Antibody Fv variants against a Planctomycetaceae DNA binding domain protein

The target was the methylated-DNA-[protein]-cysteine S-methyltransferase DNA binding domain-containing protein from Planctomycetaceae.

Target sequence: MASTRAPAVAEVLWELKRADKLATYCNIATRAGFSAGANGRAMITCMKTIRRDWPHLQWWRAIRDDRTVLAGEHAEELEEWGATITPSEEDRVLVEFDEETKLMIWNEDGSQELANASDDDSEDNDEGGEEE

Starting Fv, numbered sequentially along each chain: VH: EVQLVQSGAEVKKPGSSVKVSCKASGGTFNRAVISWVRQAPGQGLEWMGVILVLSGTTNYAQKFQGRVTITADESTSTAYMELSSLRSEDTAVYYCARKKEGSPGLFGAYYWGQGTLVTVSS VL: NFMLTQPHSVSESPGKTVTISCTRSSGSFKGKYVQWYQQRPGSAPTTVIYDYSKRPSGVPDRFSGSIDSSSNSASLTISGLKTEDEADYYCQSLDSSTDYVVFGGGTKLTVL

Computed backbone of the complex, before any changes:
């Protein structure tokens, strides 16, 4: 398991809880000091550890960069929080919410719109395109 | 190794404010999670609040809400705790404490400052 | 909201083993983290256990921490007691409903 990444993500999730906001995988990973990897692989791995070791944190505040999550528990938490959930592809749902007030953006590099919109899969440090 | 060095003892009048500093060395300060804890004479430890340095995000114990302000200055690697409207019962030793980087214990203390005695004379 | 209750004092002879309890008044310790702090007279606290069972560098392995879900308590166990272990000991956990840190009231350990 990723021994240093998951604790850093836990601190970011606490920051999100205090702000009552959501954030994308790419932005959370960058905030925690690593790349989310291809299709968010590194963050998916971290989220498994988060749910095991920090079950009291609001893990559901992390969403994919395309604003989707898996149907089921993740979608239910977001809907209960106040997001509008609509079907998307396969087992995924689109998460609609007031992004202007409820999406956390950390503008440390002056390119937040590009970082927030891009899938940065070129800088993976510990995987080689594994399955999810 | 992380070390935390606090400012010196202070004597204050009731109704005034005090600002205690906590200078960190070692580690990565912008990733620090710093708590402030006080201890009145002969009493146990009392949590005042926490700051995540990276965001400036804080949480304060209910008892101190409205009187305490916790801040951090990345350029000097220093955290501050300011307590206003001082009363005689605020006489205590004030500690800063820092979480171990990477620890899942979210607001646990791992490193402790030496403490700062604040005396509020009646 | 919950409280952490510790015995006011405990005592034991050098070379023996002592256990200091930290009982949570409501909600479960399961899946939670507990820290233990040692404070010698006139000194700042130091951490002897973090993340319920881990020891900081320099803390001897005769200090151990555990959680017992059946009694909803955490324990600090000190084996091979030495006179320098005489101190106040505090447990600490997080109240996830408020994100407030909660300290136990402290336990004075006397080594006879």
């Amino acid at each position: 398991m990723a021994s240093t990444r998951a604790p850093a993500v836990a601190e970011v999730l606490w920051e999100l809880k205090r702000a009552d906001k959501l954030a994308t995988y790419c932005n959370i990973a960058t905030r925690a000091g690593f790349s989310a990897g291809a299709n968010g692989r590194a963050m998916i791995t971290c989220m498994k550890t988060i749910r095991r070791d920090w079950p009291h944190l609001q893990w559901w505040r992390a969403i994919r960069d395309d604003r989707t999550v898996l149907a089921g528990e993740h979608a239910e938490e977001l809907e209960e929080w106040g997001a509008t959930i609509t079907p998307s592809e396969e087992d995924r749902v689109l998460v609609e919410f007031d992004e202007e007030t409820k999406l956390m953006i950390w503008n440390e590099d002056g390119s937040q719109e590009l970082a927030n919109a891009s899938d940065d899969d070129s800088e993976d440090n510990d995987e080689g395109g594994e399955e999810e | 190794e992380v070390q935390l060095v606090q400012s010196g003892a202070e004597v204050k009048k009731p109704g005034s404010s005090v600002k205690v500093s906590c200078k960190a060395s070692g580690g990565t300060f912008n990733r620090a999670v710093i708590s402030w804890v006080r201890q009145a004479p002969g009493q146990g430890l009392e949590w005042m609040g926490v700051i995540l340095v990276l965001s400036g995000t804080t949480n304060y114990a209910q008892k101190f809400q409205g009187r305490v302000t916790i801040t951090a200055d990345e350029s000097t690697s220093t955290a501050y705790m300011e307590l206003s409207s001082l009363r005689s019962e605020d006489t205590a030793v004030y500690y800063c404490a820092r979480k171990k980087e990477g620890s899942p214990g979210l607001f646990g203390a791992y490193y402790w400052g030496q403490g700062t005695l604040v005396t509020v004379s009646s | 909201n919950f409280m952490l209750t510790q015995p006011h004092s405990v005592s034991e002879s050098p070379g023996k083993t002592v256990t200091i309890s930290c009982t949570r008044s409501s909600g479960s310790f399961k899946g939670k983290y507990v820290q233990w702090y040692q404070q010698r007279p006139g000194s700042a606290p130091t951490t002897v256990i973090y993340d319920y069972s881990k020891r900081p560098s320099g803390v001897p392995d005769r200090f151990s921490g555990s959680i017992d879900s059946s009694s909803n308590s955490a324990s600090l166990t000190i084996s091979g007691l030495k006179t320098e272990d005489e101190a106040d000991y505090y447990c600490q956990s997080l109240d996830s409903s408020t994100d407030y840190v909660v300290f136990g009231g402290g336990t004075k350990l006397t080594v006879l």

Nothing here was measured: the structures were predicted, and every binding outcome was inferred from them.

Round 1 tested heavy L106Q in CDR-H3, where the leucine lay against target Glu11 and Trp14. The bottom line was poorer predicted binding, so the starting Fv remained the parent sequence. The variant could not be placed reliably on the target. A polar amide probably covered the Trp14 ring less well than leucine.

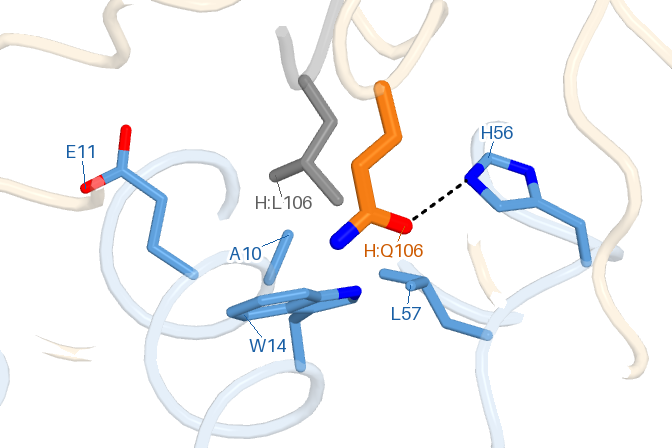
Heavy L106Q, with the old side chain in gray, the new one in orange, and target Ala10, Glu11, Trp14, His56 and Leu57 in blue. Only one of the repeated predictions is pictured each time, with dashes for its possible hydrogen bonds; the description keeps to bonds found in a majority of the models.

Round 2 made heavy L54Q in CDR-H2, at a leucine resting on target Arg31. With it in place, the binder roughly matched the parent sequence in predicted binding, and leucine stayed. Glutamine still met Arg31, and light Tyr33 gained contact with target Trp54. Heavy position 54 apparently did not require a hydrophobic side chain.

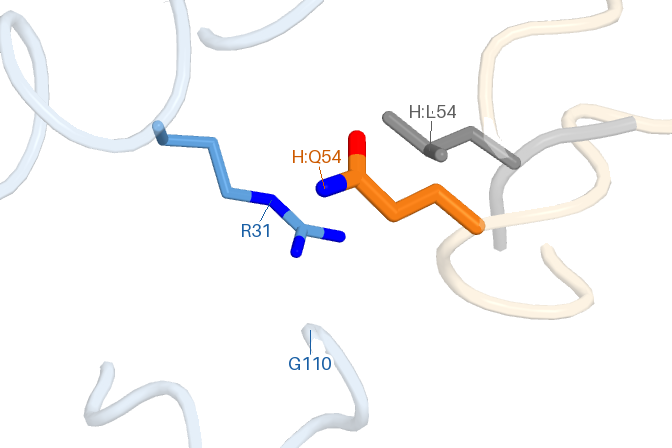
Heavy L54Q with target Arg31 and Gly110.

In round 3, light S96G replaced a CDR-L3 serine that leaned on target His56 and hydrogen-bonded through its backbone to target Lys17. Introducing it increased predicted affinity, and the variant became the parent sequence. Glycine only grazed those two residues, so the contacts did not explain the gain.

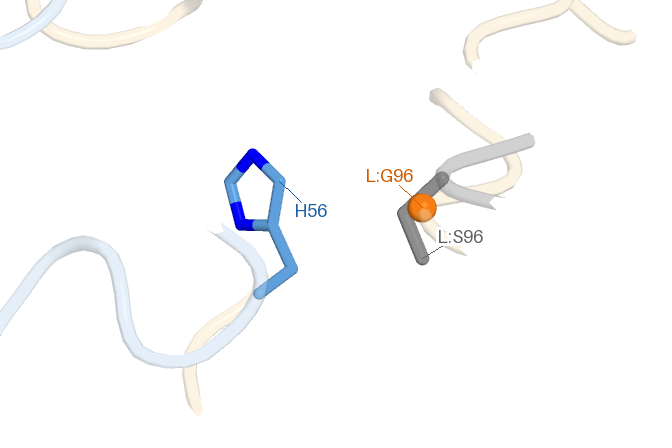
Light S96G with target His56.

Round 4 tried heavy S103I, at a CDR-H3 serine that just brushed target Pro7. When it was applied, predicted binding went down sharply, and serine was retained. No dependable binding arrangement emerged. The bulky, branched isoleucine may have crowded the target or distorted the loop.

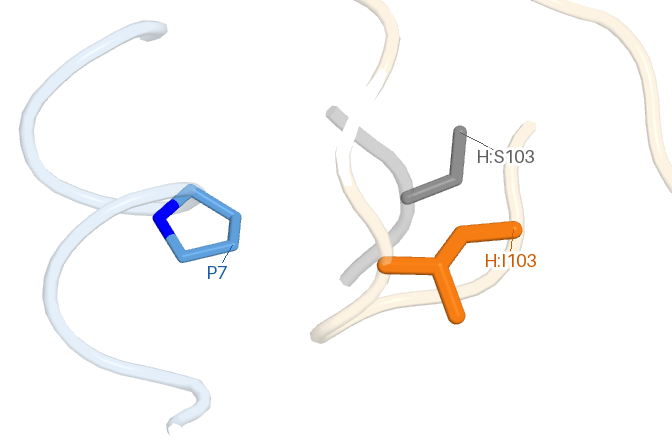
Heavy S103I with target Pro7.

Round 5, heavy F107Y, added a hydroxyl to the CDR-H3 ring that sat against target Trp14. The predicted advantage went to the parent sequence by a wide margin, and the variant's placement was uncertain. The site may have offered the hydroxyl neither room nor a hydrogen-bond partner.

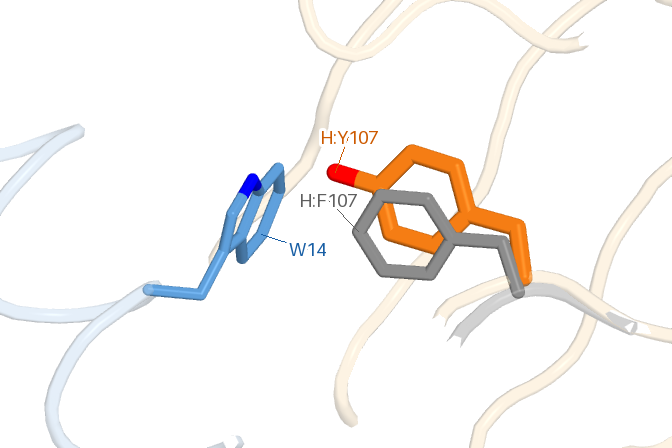
Heavy F107Y, overlaid on the parent sequence's pose, with target Trp14.

Round 6 returned to the leucine contacting target Glu11 and Trp14, this time with heavy L106R. The result was much poorer predicted binding, and the substitution was dropped. The complex could not be modelled with confidence, even though Glu11 offered an opposite charge. Together with the glutamine result, this suggested a need for nonpolar packing here.

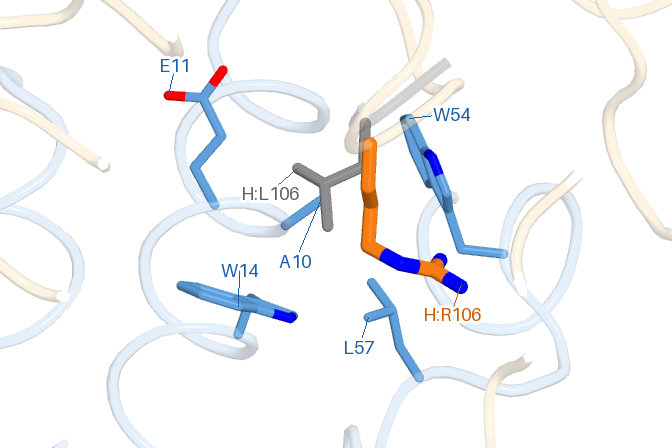
Heavy L106R with target Ala10, Glu11, Trp14, Trp54 and Leu57.

In round 7, light L94T changed a CDR-L3 leucine that scarcely reached target His56. With threonine in place, the binder was predicted to fall far short of the parent sequence, and it had no well-defined position on the target. So faint a contact could hardly explain the loss; leucine may instead have supported the antibody's own loops.

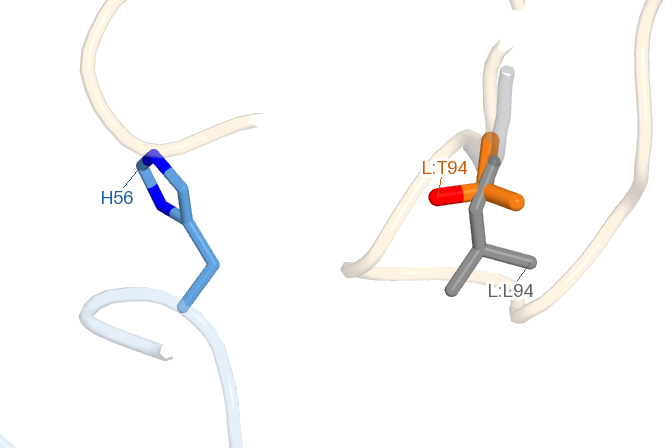
Light L94T with target His56.

Round 8 tested heavy P104K in CDR-H3, where proline rested on target Trp54 and made a backbone hydrogen bond to it. Introducing lysine greatly increased predicted affinity, and it joined light S96G in the parent sequence. Lysine kept both Trp54 interactions and added a salt bridge to target Asp53. Elsewhere, heavy Ser55 gained a hydrogen bond to target Glu15 and contact with target Gln112, while light Lys32 met target His56. Lysine probably suited the site because its hydrocarbon stem could lie along the ring while its charged tip reached the acid.

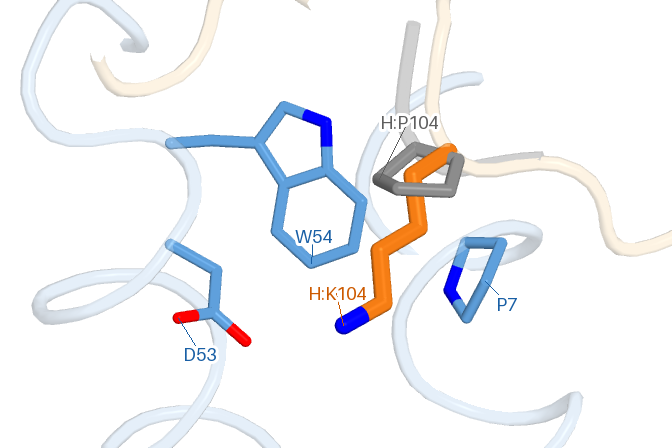
Heavy P104K with target Pro7, Asp53 and Trp54.

Round 9 made heavy L52E, at a CDR-H2 leucine lying against target Trp14. Once it was applied, predicted binding dropped steeply, so leucine stayed. No trustworthy pose was found. The carboxylate likely gave up hydrophobic contact and brought negative charge near target Glu11 and Glu15.

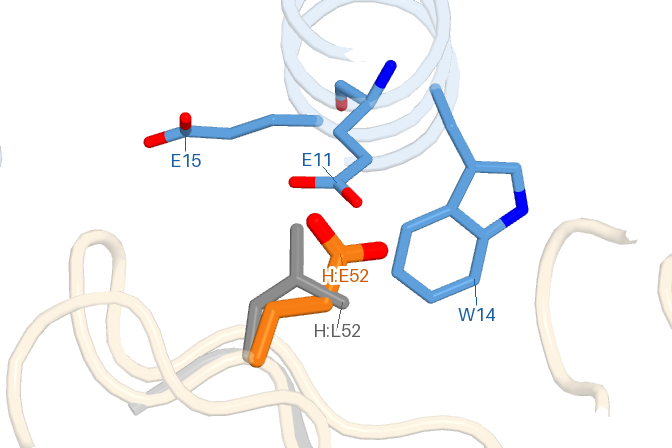
Heavy L52E, overlaid on the parent sequence's pose, with target Glu11, Trp14 and Glu15.

In round 10, light Y33R replaced a CDR-L1 tyrosine that contacted target Trp54 and hydrogen-bonded to the backbone of target Asp53. The comparison of predicted binding strongly favored the parent sequence. Arginine traded both interactions for a salt bridge to Asp53, and heavy Ser55 lost its hold on target Glu15 and Gln112. Another positive charge at Asp53 apparently could not make up for the tyrosine's ring and hydroxyl.

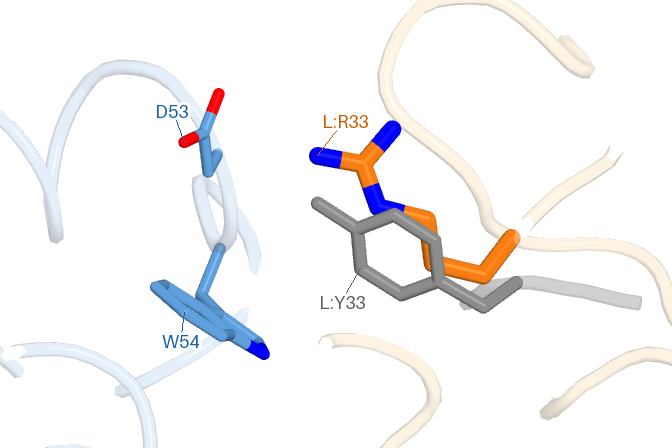
Light Y33R with target Asp53 and Trp54.

Round 11 tried heavy R31Y in CDR-H1, where the arginine hydrogen-bonded to the backbone of the target's own Arg31. The upshot was poorer predicted binding, and arginine was kept. Tyrosine made no consistent target contact, perhaps because its rigid ring could not bring a hydrogen-bond donor to the same spot.

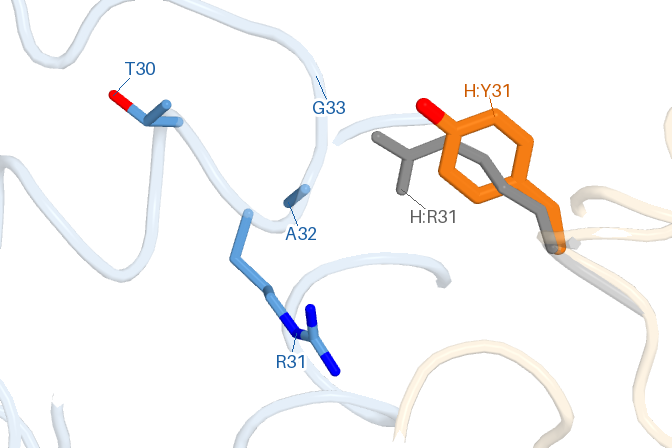
Heavy R31Y with target Thr30, Arg31, Ala32 and Gly33.

Round 12, heavy S55R, changed the CDR-H2 serine that hydrogen-bonded to target Glu15 and touched target Gln112. With it in place, the binder heavily underperformed the parent sequence in predicted binding. Arginine reached instead to target Met104 and Trp106 and hydrogen-bonded to the backbone of target Ile105. Heavy Arg31 came close to the like charge of target Arg31, and light Lys32 left target His56. The new contacts seemingly did not repay these disturbances.

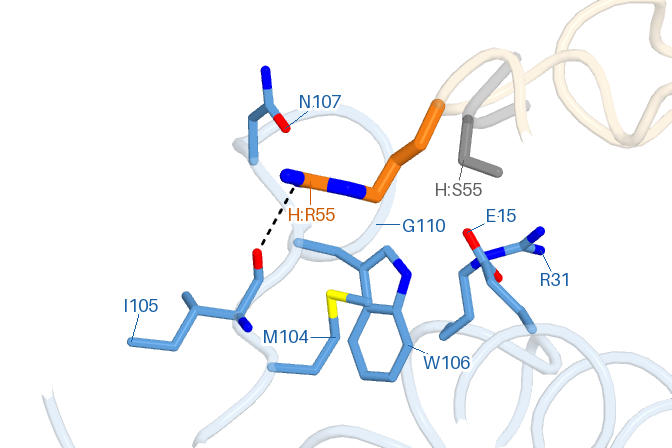
Heavy S55R with target Glu15, Arg31, Met104, Ile105, Trp106, Asn107 and Gly110.

Round 13 tested heavy V50W, at a CDR-H2 valine in marginal contact with target Trp14. Introducing tryptophan greatly decreased predicted affinity, and it was not carried forward. The model gave no reliable placement. The large ring probably crowded the neighbors that enclosed Trp14.

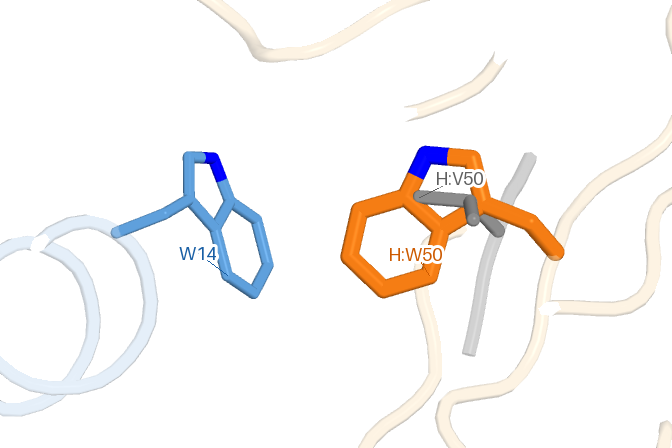
Heavy V50W with target Trp14.

In round 14, light G96T replaced the glycine that skimmed target Lys17 and His56. When it was applied, predicted binding stayed about flat, and glycine remained. Threonine settled against His56 while light Lys32 lost its contact there, possibly an even exchange. The tie argued against small size or flexibility alone as the reason glycine had beaten serine.

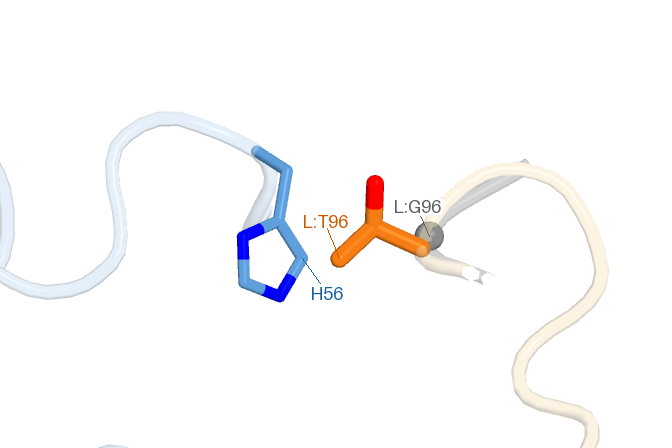
Light G96T with target His56.

Round 15 made light K32N, at the CDR-L1 lysine lying against target His56. The advantage in predicted binding went to the variant, which became the parent sequence. Asparagine made only glancing contact with His56, so added packing there did not explain the gain. Removing a flexible, charged side chain may have lowered the cost of forming the interface.

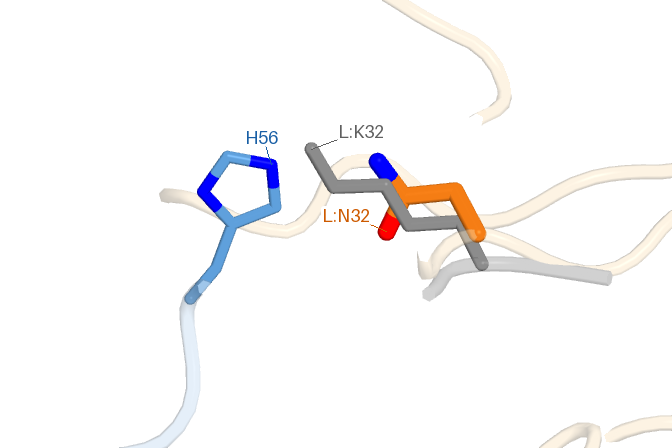
Light K32N with target His56.

Round 16 tried heavy L54S, at the leucine that now touched target Arg31 and Gly110. On balance, predicted binding was essentially unaffected, and the parent sequence stood. Serine exchanged that packing for a hydrogen bond to target Arg31. As with glutamine, the position appeared to tolerate a neutral polar residue.

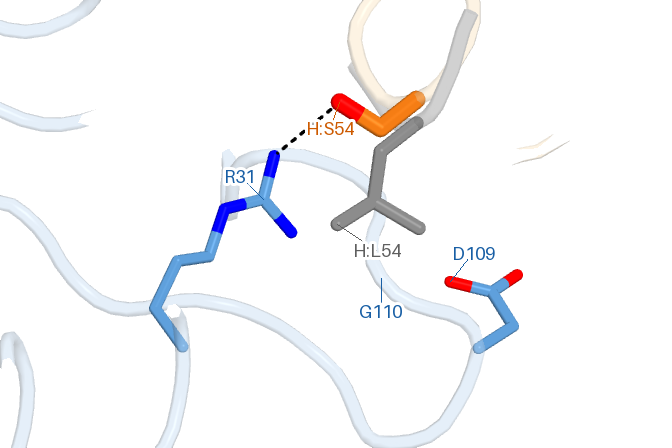
Heavy L54S with target Arg31, Asp109 and Gly110.

The best design overall carried heavy P104K and light K32N/S96G. It was predicted to bind far better than the starting Fv, and its interface was modelled with confidence.

Final sequence: VH: EVQLVQSGAEVKKPGSSVKVSCKASGGTFNRAVISWVRQAPGQGLEWMGVILVLSGTTNYAQKFQGRVTITADESTSTAYMELSSLRSEDTAVYYCARKKEGSKGLFGAYYWGQGTLVTVSS VL: NFMLTQPHSVSESPGKTVTISCTRSSGSFKGNYVQWYQQRPGSAPTTVIYDYSKRPSGVPDRFSGSIDSSSNSASLTISGLKTEDEADYYCQSLDGSTDYVVFGGGTKLTVL

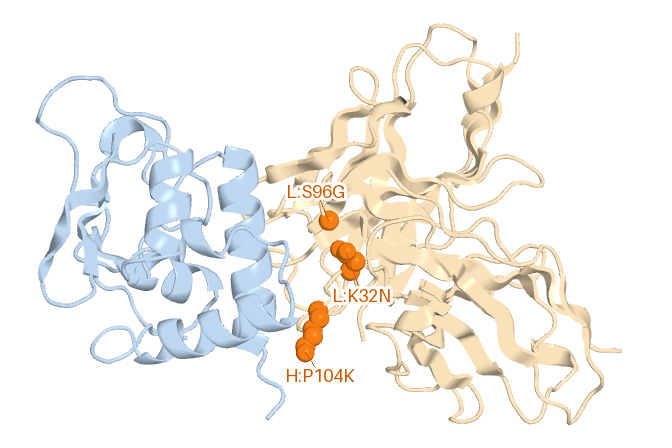
The final complex, with the target in pale blue, the binder in pale orange, and the side chains that differ from the start as orange spheres.

The predictions favored a close nonpolar fit around target Trp14 and nearby Ala10 and Glu11, supplied by heavy Leu52, Leu106 and Phe107. Polar contacts that no round tested surrounded this patch: heavy Lys99 paired with target Glu11, light Asp99 engaged target Trp14 and Lys17, and heavy Thr57 to Asn59 ran along target Arg18. At target Asp53 and Trp54, the preferred partners were lysine at heavy 104 and tyrosine at light 33, each combining packing with a polar interaction.

The predictions also favored hydrogen-bond donors of suitable reach, namely a long arginine at heavy 31 and a small serine at heavy 55. Near target His56 they preferred asparagine to lysine at light 32, and glycine or threonine at light 96, while heavy 54 accepted leucine, glutamine or serine. The changes to avoid were added polarity or charge in the nonpolar patch, extra bulk at heavy 50 or 103, threonine at light 94, and arginine at heavy 55 or light 33, despite the new contacts it made.